The target was the ribonuclease P protein component from Bacteroidales.

Target sequence: MNHPNSFAKAEHLCGDKRITKLFTRGDAFIAYPLRVVYLIESRNDVAAASIMVSVPKKRFKRAVKRNRLKRLMRESYRLNKQELIEALDDKQLQIHVAFNYVSDDVLDFEAVEKKMKIALERLKEKVINKDAVSLAVTPEAPNL

Starting design, a 64-residue minibinder: DELIRKVRYYARKFLKLADPSLSIDELFRRFVPYFEFKQEDPYSEEEKKEFKKAFVEVAEEMAQ

Nothing here was measured: all structures and outcomes came from computational prediction.

The first round made two substitutions in the binder, Phe14Gln and Pro33Gln. Phe14, in helix 1, had rested against the target's Phe23 and Thr24, while Pro33, in helix 2, had grazed the target's Phe23 and Arg35. The pair underperformed in silico, so the starting design remained the reference, the best design so far. The variant could not be placed reliably on the target. Lost aromatic packing was a plausible cause, but either change could have been responsible.

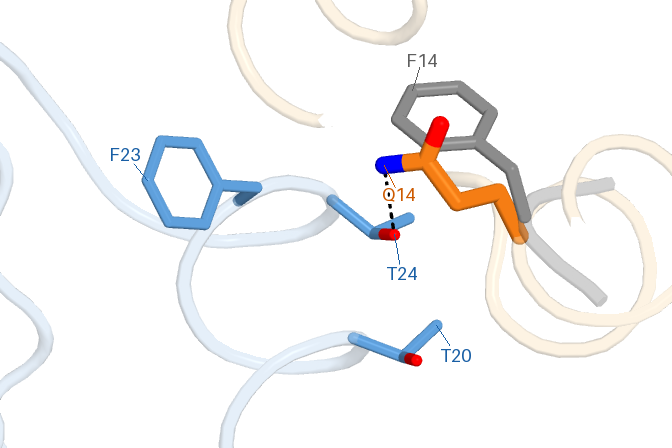
Phe14Gln, with the old side chain in gray, the new one in orange, and target residues Thr20, Phe23 and Thr24 in blue. The close-ups each come from a single predicted structure, whose polar contacts are dashed; the text follows the consensus of the predictions, so the two can differ.

Round two combined Pro33Glu with Glu40Tyr. Glu40, in the loop after helix 2, had lain against the target's Lys57, sharing a backbone hydrogen bond with it, and had formed salt bridges with Lys57 and Lys70. The calculation disfavored the pair. Again no trustworthy placement emerged, so the loss of charge pairing was only a possible explanation.

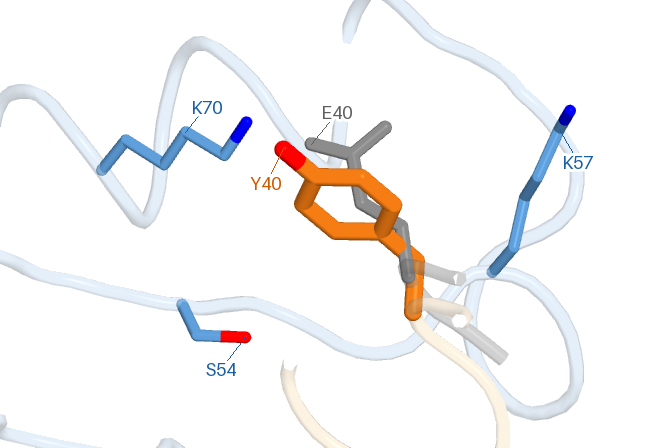
Glu40Tyr, with target residues Ser54, Lys57 and Lys70.

Round three tried Tyr34Trp in helix 2 and Asp41Gln in the following loop. Tyr34 had contacted the target's Thr20 and Phe23, hydrogen-bonding to Thr20, and Asp41 had touched the target's Lys58 and bonded to its backbone. Predicted binding was about the same, and the reference stood. Both new residues kept the packing but lost the hydrogen bonds, while the binder's Pro42 gained contact with target Arg59. Those bonds seemed dispensable, or else their loss was offset.

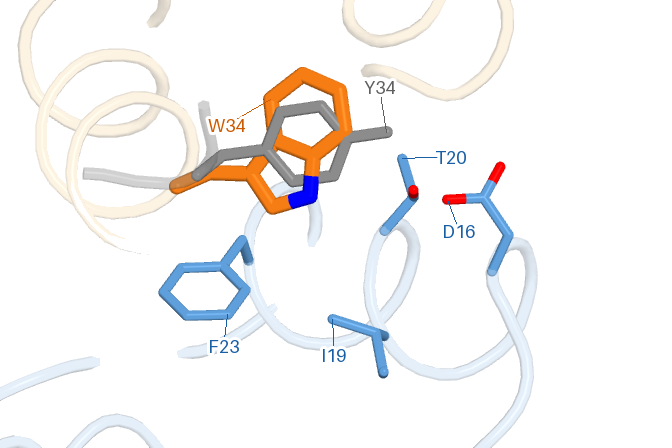
Tyr34Trp, with target residues Asp16, Ile19, Thr20 and Phe23.

In round four, Pro33Ala alone replaced the proline that skimmed the target's Phe23 and Arg35. The calculation was indifferent, and the change was not kept. Alanine settled against Phe23, and the binder's Asp41 gained a hydrogen bond to the backbone of target Lys57. Simply removing a proline from the helix was apparently not enough.

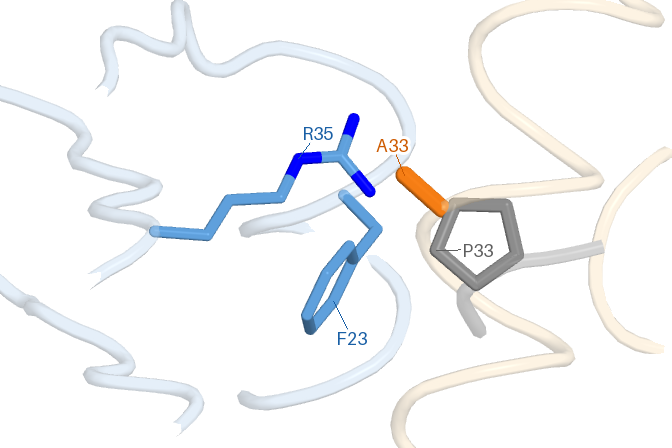
Pro33Ala, with target residues Phe23 and Arg35.

Round five paired Pro33Leu with Leu17Met. Leu17, in helix 1, had leaned on the target's Thr20 and Lys21, its backbone bonded to Arg25. This design outperformed the reference in silico and replaced it. Met17 kept those contacts and also reached target Lys17, while Leu33 packed against target Phe23 and Arg35. Longer nonpolar side chains probably filled the interface more fully, though neither could be credited separately.

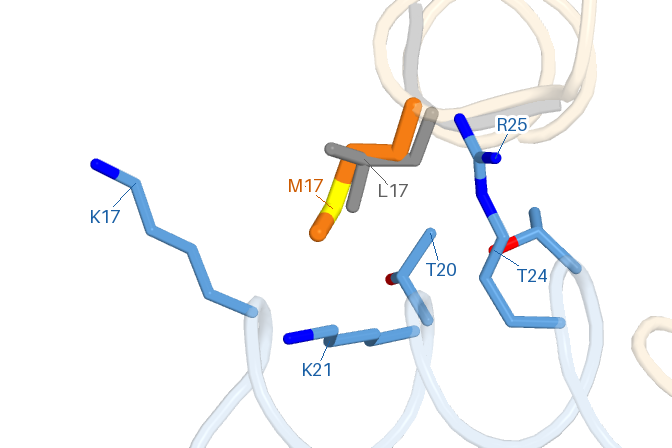
Leu17Met, with target residues Lys17, Thr20, Lys21, Thr24 and Arg25.

Round six made Lys38Met in helix 2, where the lysine had formed a salt bridge with the target's Asp16. Predicted binding was stronger, and this became the reference. The bridge was gone and methionine only brushed target Ile19, so the contacts did not explain the gain. Perhaps the lysine had cost more to draw out of water than it repaid, given that the binder's Lys13 already paired with Asp16.

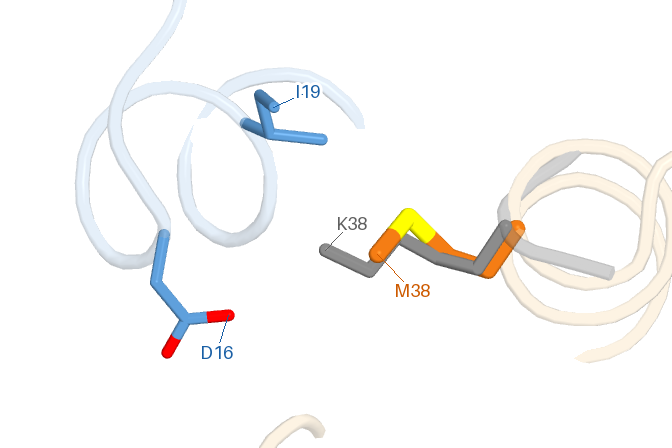
Lys38Met, with target residues Asp16 and Ile19.

Round seven tested Ala18Ser in the loop after helix 1, where the alanine's backbone had hydrogen-bonded to the target's Arg25. It was expected neither to help nor to hurt, and alanine stayed. Serine preserved the bond and touched target Thr24, to which the binder's Met17 also gained a backbone hydrogen bond. These additions appeared to be worth little.

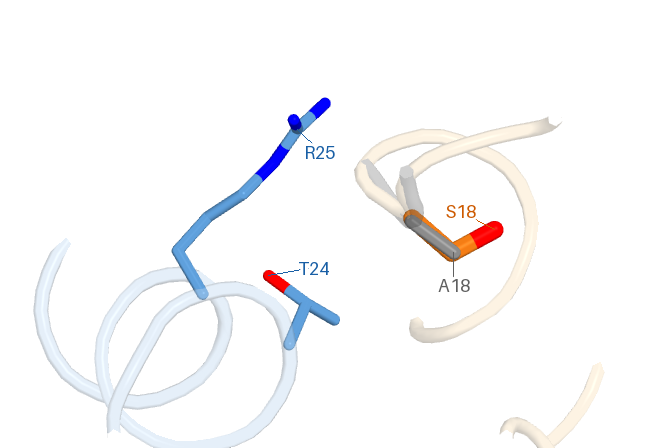
Ala18Ser, with target residues Thr24 and Arg25.

Round eight brought Met17Glu and Ser21Glu. In the reference, Met17 lay against the target's Thr20 and Lys21, whereas the binder's loop residue Ser21 had no consistent partner. Predicted binding was weaker, and both were dropped. Glu17 kept Thr20 and added a backbone bond to target Thr24, but left Lys21. The binder's Ala18 and Tyr34 also lost their hydrogen bonds. A charge may have been a poor substitute for nonpolar packing, even near a lysine, although Glu21 could have contributed.

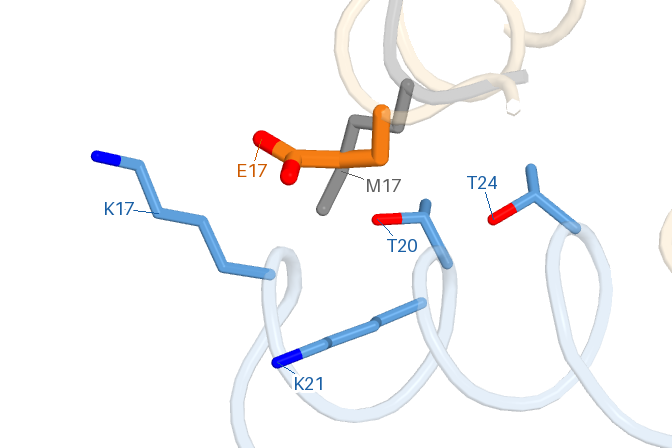
Met17Glu, with target residues Lys17, Thr20, Lys21 and Thr24.

Round nine combined Asp19Tyr with Phe37Ser. Asp19, in a loop, had scarcely reached the target's Arg25. Phe37, in helix 2, had nestled among the target's Phe23, Met52, Val53, Ser54, Ala98 and Asn100. The calculation strongly disfavored this variant. Tyr19 lay against Arg25 and the binder's Ala18 lost its bond there, while Ser37 retained only Phe23. A small polar residue probably left that largely nonpolar patch unfilled, though the effect was not isolated.

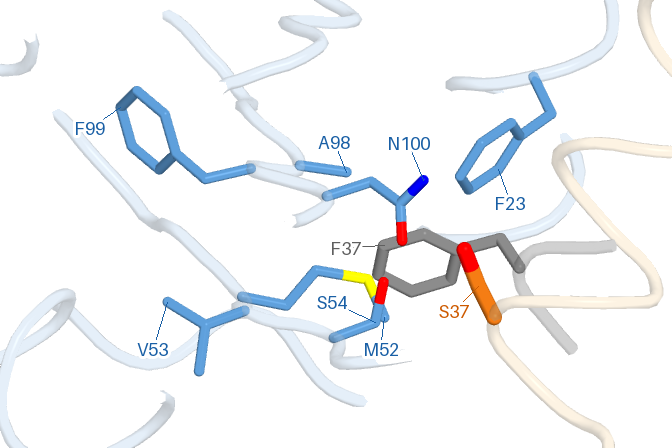
Phe37Ser, with target residues Phe23, Met52, Val53, Ser54, Ala98, Phe99 and Asn100.

Round ten made Phe14His alone, changing the ring that rested on the target's Phe23 and Thr24. It underperformed by a wide margin in silico. Histidine touched the same residues; elsewhere, the binder's Tyr34 stopped packing against target Thr20 and its Asp19 came to rest on target Arg25. Such modest shifts hardly accounted for the drop. The likelier reason was chemical: this surface suited a hydrophobic ring better than a smaller, polar one.

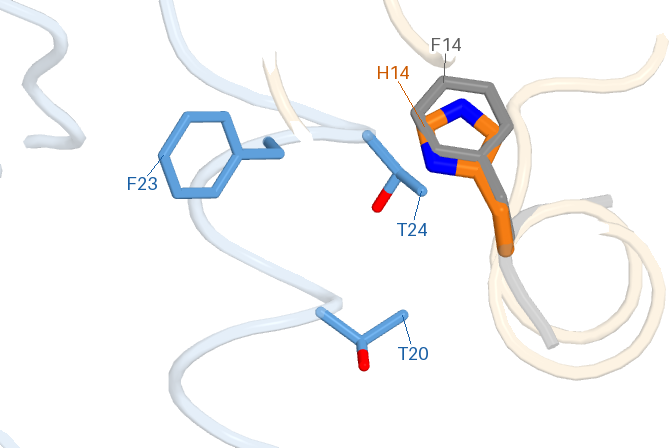
Phe14His, with target residues Thr20, Phe23 and Thr24.

In round eleven, Asp41Glu lengthened a loop residue that had touched the target's Lys58 and bonded to the backbones of Lys57 and Lys58. Predicted binding hardly moved, and aspartate was retained. Glutamate stayed against Lys58 but exchanged the hydrogen bonds for a salt bridge with it, seemingly an even trade.

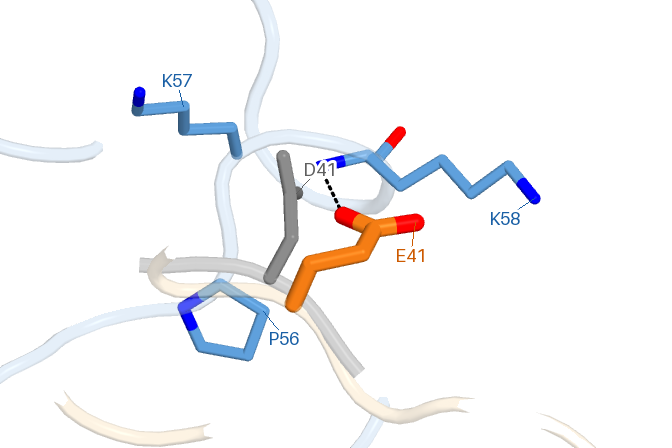
Asp41Glu, with target residues Pro56, Lys57 and Lys58.

Round twelve joined Met17Leu, beside the target's Thr20 and Lys21, with Gln39Met, at a helix 2 position that grazed target Lys57. The variant performed like the reference in silico and was not adopted. Leu17 contacted target Lys17 and Thr20, with backbone bonds to Thr24 and Arg25, and Met39 remained peripheral. Leucine and methionine both looked acceptable at position 17.

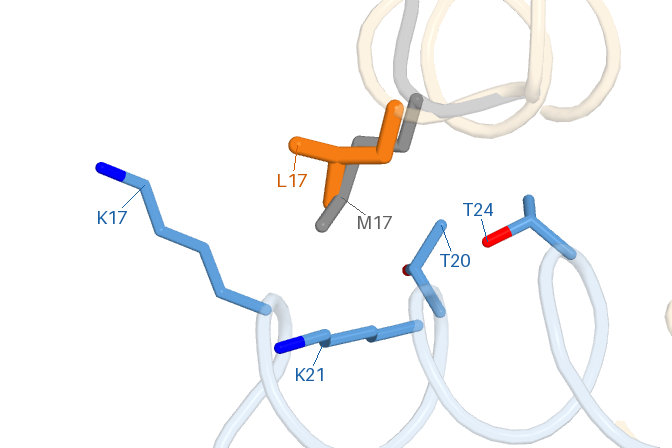
Met17Leu, with target residues Lys17, Thr20, Lys21 and Thr24.

Round thirteen introduced Tyr34Met and Phe37Met. The tyrosine had engaged the target's Thr20 and Phe23, and the phenylalanine the patch around target Met52 and Ala98. The pair was expected to hurt greatly. Met34 added target Ile19 but lost the hydrogen bond to Thr20, and Met37 no longer reached Met52, Val53 or Ala98. Other contacts came and went across the interface. Flexible chains apparently could not replace both broad rings, although their shares of the loss were unknown.

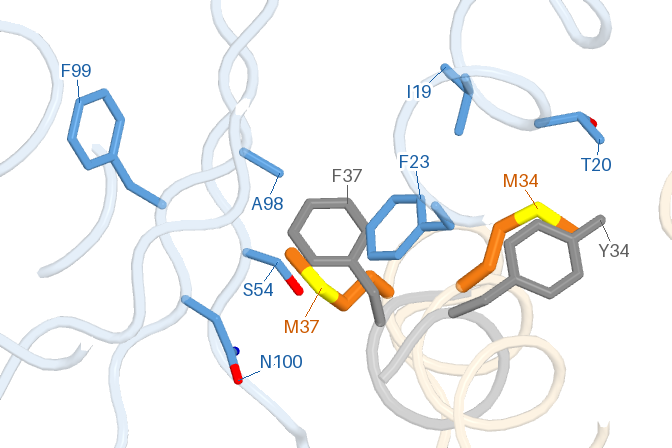
Tyr34Met and Phe37Met, with target residues Ile19, Thr20, Phe23, Ser54, Ala98, Phe99 and Asn100.

Round fourteen coupled Met17Leu with Arg30Lys. Arg30, in helix 2, had hydrogen-bonded to the target's backbone at Thr24 and Gly26. The calculation showed no preference, leaving the reference in place. Leu17 behaved as in round twelve, while Lys30 kept the bond to Gly26 and formed a salt bridge with target Asp27, possibly making up for the lost bond to Thr24.

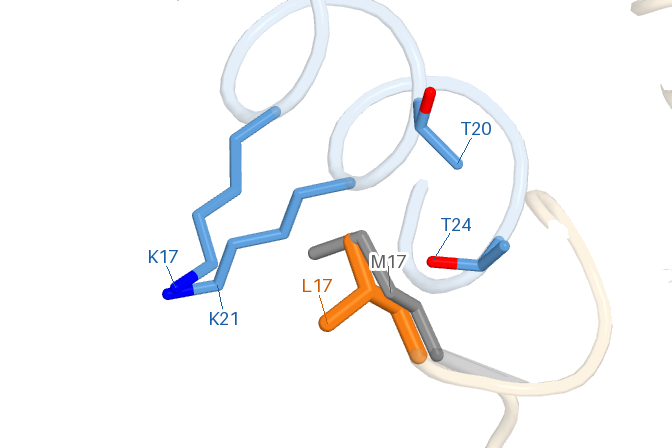
Met17Leu, with target residues Lys17, Thr20, Lys21 and Thr24.

Round fifteen tried Lys13Ala and Ala18Tyr. Lys13, in helix 1, had paired with the target's Asp16, and the backbone of Ala18 with target Arg25. Predicted binding was much weaker. Both interactions disappeared, with Ala13 only just reaching target Thr20 and Tyr18 skimming Thr24 and Arg25. Leaving Asp16 without a partner, crowding the loop, or both could have been the cause.

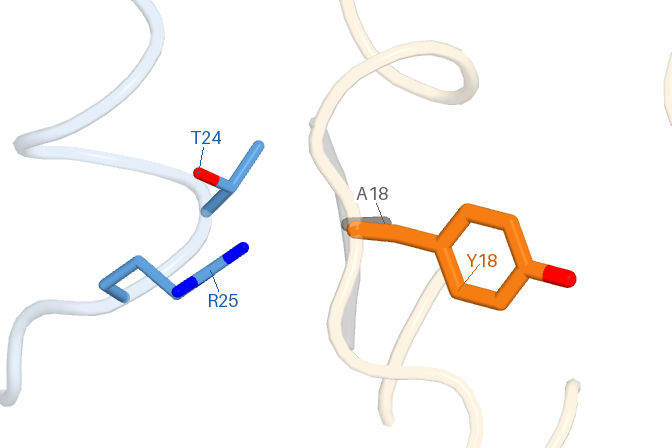
Ala18Tyr, with target residues Thr24 and Arg25.

Round sixteen put Arg30Lys with Glu40Gly, replacing the glutamate that lay along the target's Lys57 and paired with Lys70. The result was level with the reference in silico, and neither change was adopted. Lys30 again engaged target Gly26 and Asp27, and Gly40 kept only the backbone hydrogen bond with Lys57. This suggested that the main chain mattered more here than the charge, and cast doubt on lost salt bridges as the explanation for round two.

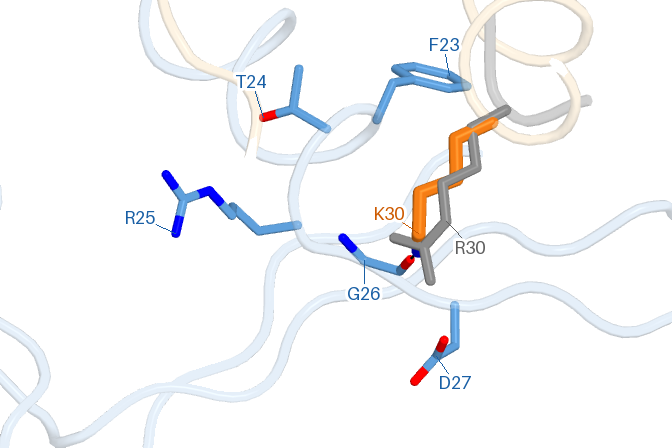
Arg30Lys, with target residues Phe23, Thr24, Arg25, Gly26 and Asp27.

Round seventeen combined Arg30Lys with Pro42Asp, at a loop position whose backbone had bonded to the target's Lys58. The calculation favored the pair, which became the reference. Asp42 kept that bond and added a salt bridge with target Arg59, while Lys30 bonded only to Gly26. The binder's Gln39 gained a backbone bond to target Lys57 and its Glu47 a salt bridge with Lys58, though Glu40 no longer packed against Lys57. Another acid plausibly suited this basic stretch, but Pro42Asp was never tested alone.

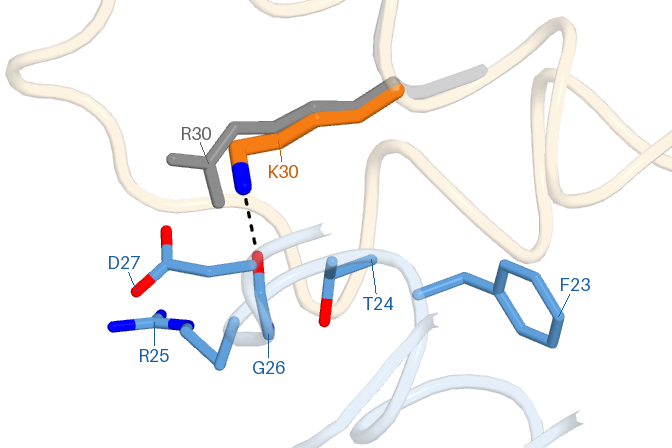
Arg30Lys, with target residues Phe23, Thr24, Arg25, Gly26 and Asp27.

That design was the best overall, carrying Leu17Met, Arg30Lys, Pro33Leu, Lys38Met and Pro42Asp. Its interface was modelled with confidence, and its predicted binding was far stronger than that of the starting design.

Final sequence: DELIRKVRYYARKFLKMADPSLSIDELFRKFVLYFEFMQEDDYSEEEKKEFKKAFVEVAEEMAQ

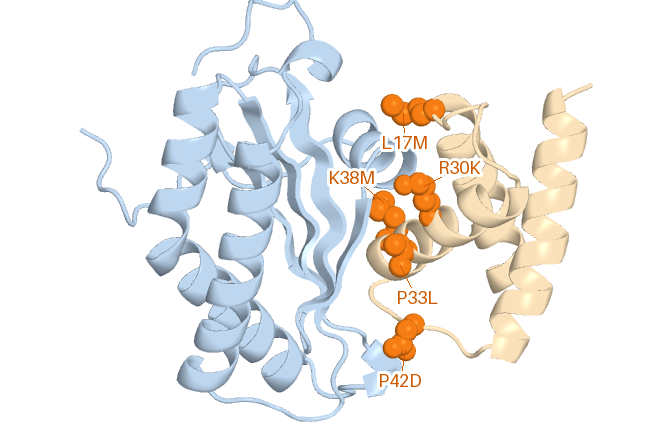
The final complex, with the target in pale blue, the binder in pale orange, and side chains that differ from the start as orange spheres.

Taken together, the predictions favored a hydrophobic cluster around the target's Phe23: phenylalanine at binder positions 14 and 37, an aromatic ring at 34 and leucine at 33. Nearby, they favored methionine or leucine at 17, a small residue at 18, and methionine over lysine at 38. At the edges, the preferred design kept Lys13 opposite target Asp16, a basic residue at 30 bonding to the target's backbone, and an acidic loop at 40 to 42 along target Lys57, Lys58 and Arg59, with some freedom in the side chains at 40 and 41.

The clearest thing to avoid was a polar residue at binder position 14. On the less certain evidence of paired substitutions, the predictions also disfavored giving up the ring at 37, placing an acid at 17, and removing Lys13 while adding bulk at 18.